The site on recombination protein RecR from a Bacteroidales bacterium posed a problem of mixed chemistry. Its largely helical surface put methionine, proline and aromatic side chains among hydroxyls and charged groups, so a binder had to cover the greasy parts without leaving polar atoms buried and unpaired. The binder here was a nanobody. All structures and binding effects below were computed, and none was tested experimentally.

Target sequence: MRFDNKSGKFLEDAIMQFSSLPGIGKKTALRFALHLLRRPETEVENFANSILSLKKDTKFCTVCNNISDNELCSLCSDKTRDFSKICIVEGIHDIMALESTSQYNGLYHVLGGVISPMEGISPSDLNLANLFTRLDQGNIQEVIFALPATMEGDTTNYFINRKIENKNIEITVLARGVAIGDELQYTDEITLGQSIINRKPFTK

Starting nanobody: QVQLQESGGGLVQAGGSLRLSCAVSGITVRNAMMYWYRQAPGKQRELVAIIIGEDYTNYADSAKGRFTISRDNTKNTVYLQMDNLKPEDTAVYYCNAAAGTSSYWGQGTQVTVSS

Predicted starting complex, target first:
């Protein structure tokens, strides 16, 4: 016998919302929904409010677009770091991956994606204008590309290089220890650390 | 107004060759990021080849060594030379131009590779 839609409305809505997340299928979404249904209401409320606060209250660094509690993130505020180097990454999670290696002490720039006509992402959709402004200040000696090793990542590297190649800035890219198509967050810590240590000049 | 028109598709036997053309008006191909995509039945559209500026090209692994993207700035046209074609290359091939904040698609040309 099939359940009518009205009797399962809230469970169905929860399953739909969980299964909208990357990597979550309907079976896993059902398990999450049923688990939450069994928890005390106050614990579920805290869970839900934390997710809302993440979206509503999260701030982003005005310089590098990293997650931040303040106008500048903790990395851009850290005077012990090497302010002459900027590592360009796709997302915030890539900063976490590179920091875990303890092999890099420069600054970052979160691009927010890569150029992708299929996904409808053009250069104006990325944090590129503030990158170029940041580089025009004239105190940056090196830019390190740490975008995904994909056709879209390579295209984005080329786009950035064309805009800055006539500046006196060394341009490098992570060494080939990171598998083609992999996100940095899925590369083991030792391999990722070697990739940034052994970074190579970007070739056109 | 920007227009892209693909041509050169058709039926070809495995091992054969085709040259696709993408005639562009309204923008210059020299100043655009030019792409070839393809979409096989029941599959997502996938990136095949890129040409930007004078000297940057890149290819999907499935196309590397068999396909060559090029352009003719005087005809404002981008080409995809496809050699050693396989049945797996059967798809509608689309040209895309990205310039500034905008992206433009052609209507596509069918390539069918018989075994």
């Amino acid at each position: 016998m099939r359940f009518d839609n009205k009797s399962g409305k809230f469970l169905e809505d929860a399953i739909m919302q969980f299964s909208s997340l990357p990597g979550i299928g309907k079976k896993t979404a059902l398990r999450f929904a049923l688990h939450l249904l069994r928890r005390p209401e106050t614990e579920v409320e805290n869970f839900a409010n934390s997710i809302l606060s993440l979206k509503k209250d999260t701030k982003f660094c005005t310089v590098c677009n990293n997650i931040s509690d303040n106008e500048l993130c903790s990395l851009c505020s850290d005077k012990t770091r090497d302010f002459s180097k900027i590592c360009i990454v796709e997302g915030i999670h890539d900063i976490m991956a590179l920091e875990s290696t303890s092999q890099y002490n420069g600054l970052y720039h979160v691009l927010g994606g890569v150029i992708s006509p299929m996904e409808g992402i053009s250069p104006s959709d990325l944090n590129l204008a503030n990158l170029f402004t940041r580089l025009d200040q004239g105190n940056i000696q090196e830019v390190i590309f740490a975008l995904p090793a994909t056709m879209e990542g390579d295209t984005t590297n080329y786009f950035i290089n064309r805009k800055i190649e006539n500046k006196n800035i060394e341009i490098t890219v992570l060494a080939r220890g990171v598998a083609i198509g992999d996100e940095l967050q899925y590369t083991d810590e030792i391999t990722l650390g070697q990739s940034i240590i052994n970074r190579k000049p970007f070739t056109k | 107004q920007v227009q892209l028109q693909e041509s050169g598709g058709g039926l070809v036997q495995a091992g054969g060759s085709l040259r696709l053309s993408c005639a562009v008006s309204g923008i210059t191909v020299r100043n655009a990021m030019m792409y070839w995509y393809r979409q096989a039945p029941g599959k997502q559209r996938e990136l095949v080849a890129i040409i930007i500026g004078e000297d940057y090209t890149n290819y999907a692994d499935s196309a590397k060594g068999r396909f060559t993207i090029s352009r003719d700035n005087t005809k404002n046209t981008v080409y995809l030379q496809m050699d050693n074609l396989k049945p797996e290359d059967t798809a509608v091939y689309y040209c895309n131009a990205a310039a500034g904040t905008s992206s433009y698609w052609g209507q596509g040309t069918q390539v069918t590779v018989s075994s």

Numbering ran sequentially along each chain, with no antibody scheme. In the starting model, the binder's Tyr35, Tyr37, Asn96 and Trp105 gathered around target Pro117, while CDR2 lay along the helical stretch from target Met151 to Tyr158. Each round made one replacement in the incumbent, the best design up to that point.

Round 1 tried Y56H in CDR2, and the model suggested that recognition of the target was about unchanged. The binder's Tyr56 had rested against target Asp154 and Tyr158, and histidine kept the Tyr158 contact alone. A smaller flat ring was apparently enough at this stage, but with no clear gain, tyrosine stayed.

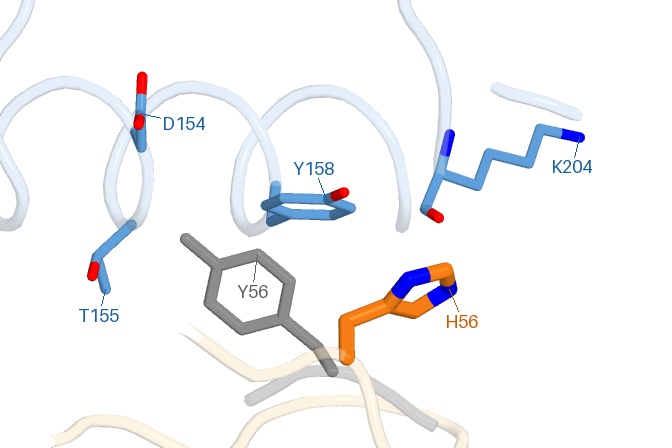
Y56H is shown with the old side chain in gray, the new one in orange, and target Asp154, Thr155, Tyr158 and Lys204 in blue. The close-ups each come from a single predicted structure, whose polar contacts are dashed; only those that persist from model to model count as bonds in the text.

Round 2 set Y35Q against the incumbent, and the prediction came back far worse. Tyr35, in the binder's CDR1, had leaned on target Pro117, whereas the glutamine variant could not be placed reliably. Aromatic faces pair well with proline rings, and a flexible polar amide was probably a poor substitute.

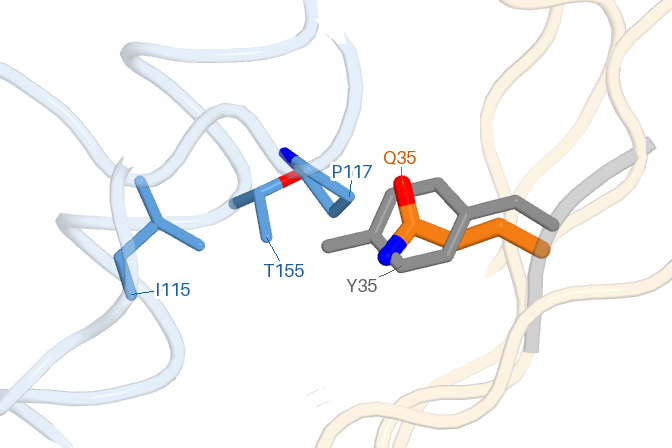
Y35Q is shown beside target Ile115, Pro117 and Thr155.

Round 3 was I50L in CDR2, and honestly, it looked like a big step backward in the model. The binder's Ile50 had touched target Met151, but the variant gave no dependable pose. Leucine has the same size and similar greasiness with its branch one carbon farther out, so shape was the likely issue.

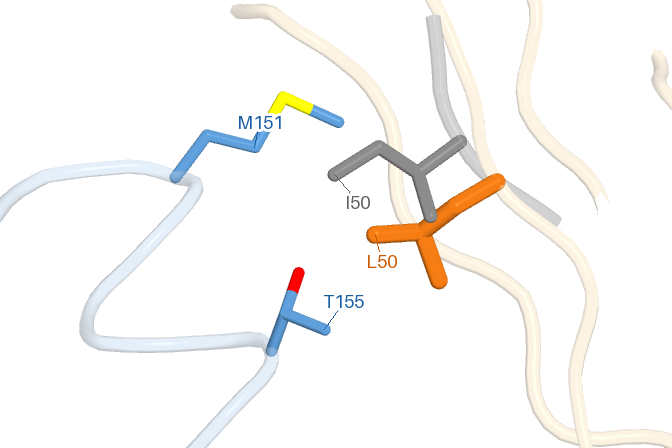
I50L is shown with target Met151 and Thr155.

Round 4, N58V, went down as a much worse predicted binder. Asn58 in the binder's CDR2 had contacted target Met151 and hydrogen-bonded to target Asp154. With valine, no convincing binding arrangement emerged. Its side chain cannot hydrogen-bond and branches close to the backbone, and either feature could have hurt.

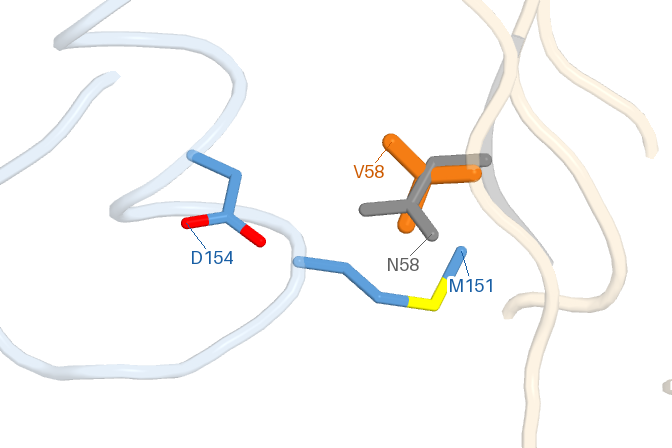
N58V appears next to target Met151 and Asp154.

In round 5, the N96D form was predicted to perform worse against the target than the incumbent. Asn96 in the binder's CDR3 had sat against target Pro117, and the variant's placement was uncertain. Aspartate has nearly the same shape, which suggested that the cost came from putting a charge beside a nonpolar ring.

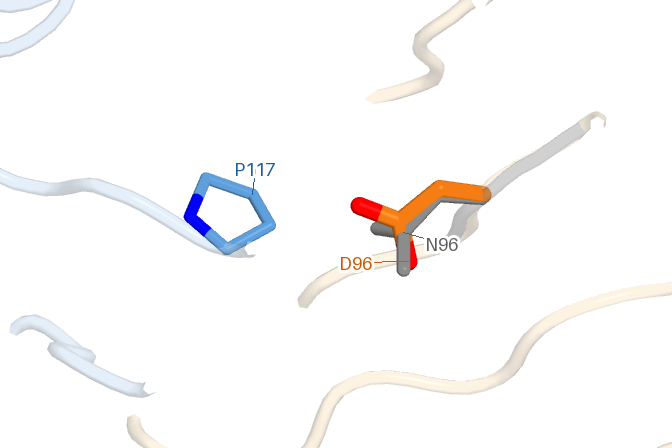
N96D is laid onto the earlier design's pose, with target Pro117 drawn.

Round 6 brought I52N, which the model suggested would badly hinder recognition. Ile52 in the binder's CDR2 had covered target Thr155 and Tyr158, while the asparagine version settled into no trustworthy pose. An amide presumably offered too little nonpolar surface to the threonine methyl and the tyrosine ring.

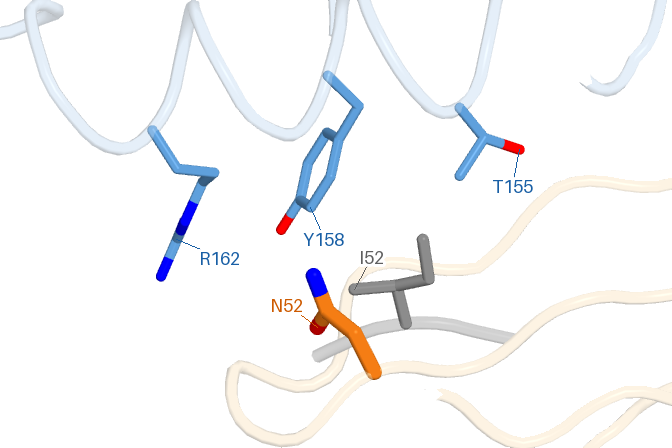
I52N is shown with target Thr155, Tyr158 and Arg162.

Round 7 compared S103A in CDR3 with the incumbent, and the computed result was worse. The binder's Ser103 had only grazed target Pro117, yet removing its hydroxyl left the complex poorly defined. The contacts did not explain this loss.

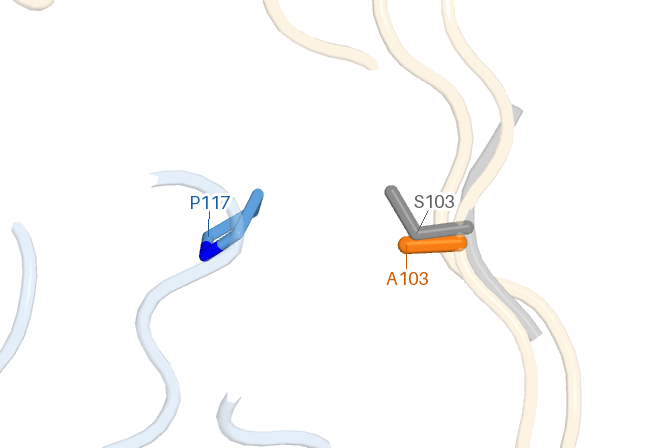
S103A is shown near target Pro117.

Round 8 tested Y56R, and frankly, the prediction looked like a major setback. The binder's Tyr56 had lain against target Asp154 and Tyr158, and arginine might seem a natural partner for the aspartate. No reliable pose supported such a salt bridge, however. Since histidine had been tolerated, a ring probably mattered more here than a complementary charge. The starting design remained the incumbent.

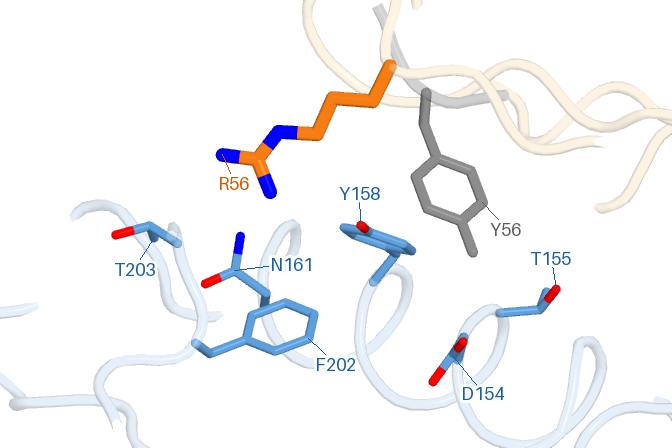
Y56R is shown among target residues including Asp154, Thr155, Tyr158 and Asn161.

Round 9, A99D in CDR3, was marked as a better predicted binder and became the incumbent. Neither alanine nor aspartate made steady contact with the target, but the neighboring binder residue Gly100 gained a backbone-to-backbone hydrogen bond with target Ser124. The benefit was plausibly indirect, with aspartate favoring a loop shape that presented the backbone for pairing.

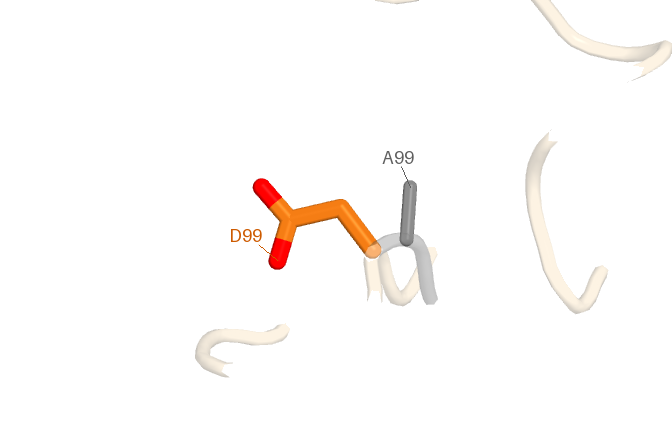
A99D is shown with no target residue close enough to be drawn.

Round 10 repeated I50L, now alongside Asp99, and this form was predicted to do worse against the target than the incumbent. Both isomers touched target Met151. The binder's Asn58 even recovered its hydrogen bond to target Asp154, which the incumbent had lacked, so the contacts did not account for the decline. Losses in both backgrounds nevertheless pointed to a preference for isoleucine's shape, and Ile50 stayed.

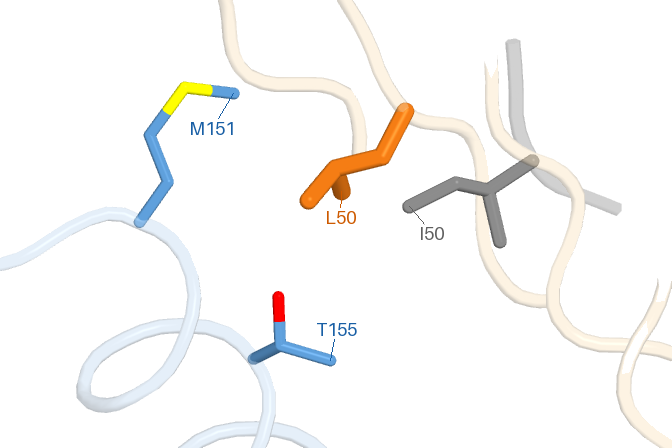
I50L is shown in the Asp99 background beside target Met151 and Thr155.

Round 11 made M33I in CDR1, and the model suggested that it hindered recognition. In the incumbent, binder Met33 reached target Ile115 and Pro123. Isoleucine kept Ile115 but traded Pro123 for target Thr155, which the binder's Ile52 also picked up. Methionine was retained, its longer and more flexible chain perhaps being better at spanning the gap to Pro123.

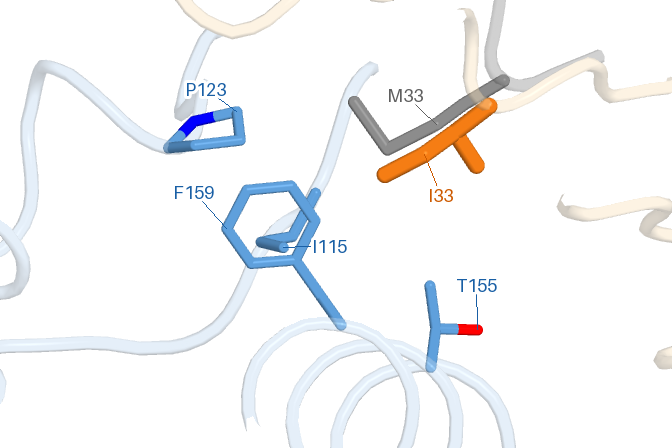
M33I is shown with target Ile115, Pro123, Thr155 and Phe159.

Round 12 set Y35W against the incumbent, and the prediction came back better. Where the binder's tyrosine had contacted target Pro117, tryptophan held that contact and extended to target Ile115 and Thr155. Leu47 in the binder's framework also gained contact with target Glu152. The larger ring appeared to bridge the proline patch and the helix under CDR2, which fitted the earlier loss with glutamine. Trp35 was carried forward with Asp99.

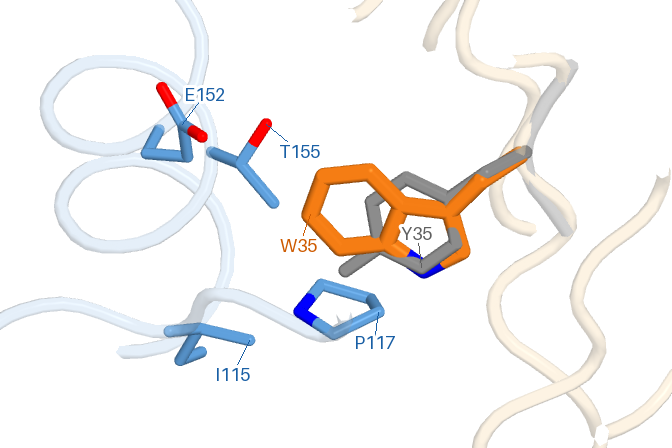
Y35W is shown with target Ile115, Pro117, Glu152 and Thr155.

Round 13 was I52F, and honestly, it looked like an improvement in the model. By then the binder's Ile52 touched only target Tyr158, whereas phenylalanine met Tyr158, Phe159 and Arg162. The binder's Tyr56 also gained a hydrogen bond to target Thr155. A phenyl ring can nestle against other aromatics and along an arginine side chain, so broad nonpolar coverage probably suited this spot, as the asparagine result had hinted. Phe52 joined the incumbent.

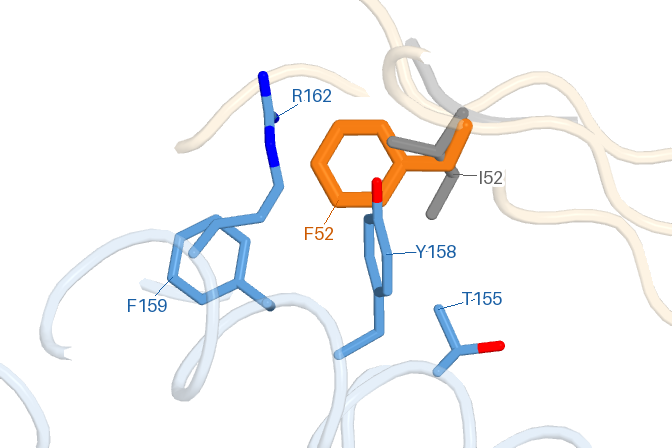
I52F is shown beside target Thr155, Tyr158, Phe159 and Arg162.

Round 14, N58I, went down as a far worse predicted binder and was dropped. The binder's Asn58 had rested on target Met151, but isoleucine merely brushed target Thr155. Elsewhere, binder Leu47 lost target Glu152, binder Asp55 lost its hydrogen bond to target Tyr158, and binder Tyr56 lost its bond to the backbone of Thr155. Asn58 had no steady bond to target Asp154 in this incumbent, so losing that bond could not explain both this result and the valine one. More likely, a greasy beta-branched side chain fitted poorly and unsettled its neighbors.

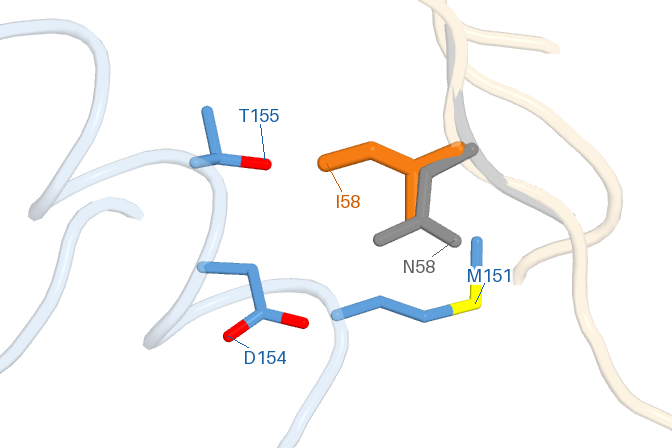
N58I is shown with target Met151, Asp154 and Thr155.

In round 15, the Y56N form was predicted to perform far worse against the target than the incumbent. The binder's Tyr56 had pressed against target Asp154, Thr155 and Tyr158, hydrogen-bonding to both the side chain and backbone of Thr155. Asparagine only skimmed target Tyr158 and Lys204. Although binder Met33 gained Thr155, binder Phe52 lost target Phe159 and Arg162, and binder Leu47 lost target Glu152. Taken with the histidine and arginine results, this suggested that a ring at position 56 helped seat CDR2 on the helix. Tyrosine was kept.

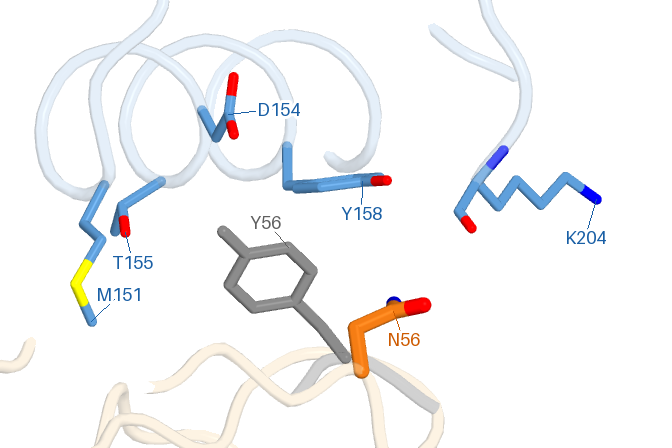
Y56N is shown with target Met151, Asp154, Thr155, Tyr158 and Lys204.

The best design overall was the one from round 13, carrying A99D, Y35W and I52F. It was predicted to be far better than the start, and its interface was modeled with confidence.

Final nanobody: QVQLQESGGGLVQAGGSLRLSCAVSGITVRNAMMWWYRQAPGKQRELVAIIFGEDYTNYADSAKGRFTISRDNTKNTVYLQMDNLKPEDTAVYYCNAADGTSSYWGQGTQVTVSS

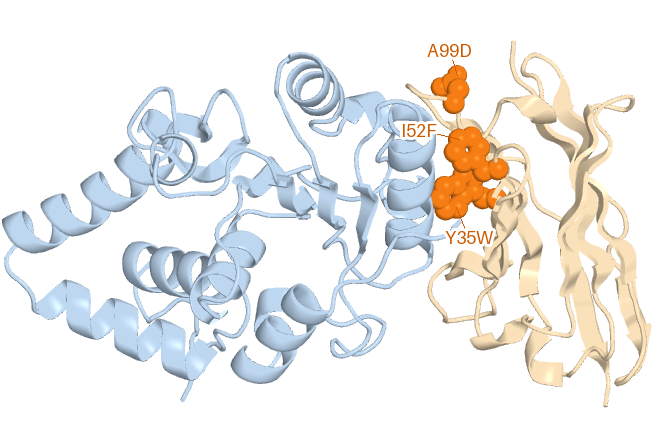
The whole final complex is shown with the target in pale blue, the binder in pale orange, and the side chains that differ from the start as orange spheres.

The predictions favored a binder with broad aromatic coverage of this site: Trp35 across target Ile115, Pro117 and Thr155, Phe52 against target Tyr158, Phe159 and Arg162, and Tyr56 both lying on and hydrogen-bonding to the helix. Around those rings they preferred the reach of Met33, the shape of Ile50, neutral amides at Asn58 and Asn96, and serine at 103. In CDR3 they favored Asp99, apparently for helping the loop backbone pair with target Ser124. The binder's framework residues Tyr37, Arg45 and Trp105 covered the target's Pro117 and Met118 patch, and Leu47 met target Met151 and Glu152, although none of these was varied. The predictions argued against trading the binder's nonpolar or aromatic side chains at 35, 52 and 56 for amides, placing arginine at 56 or aspartate at 96, putting valine or isoleucine at 58, and treating similar hydrophobic residues as interchangeable at 33 and 50.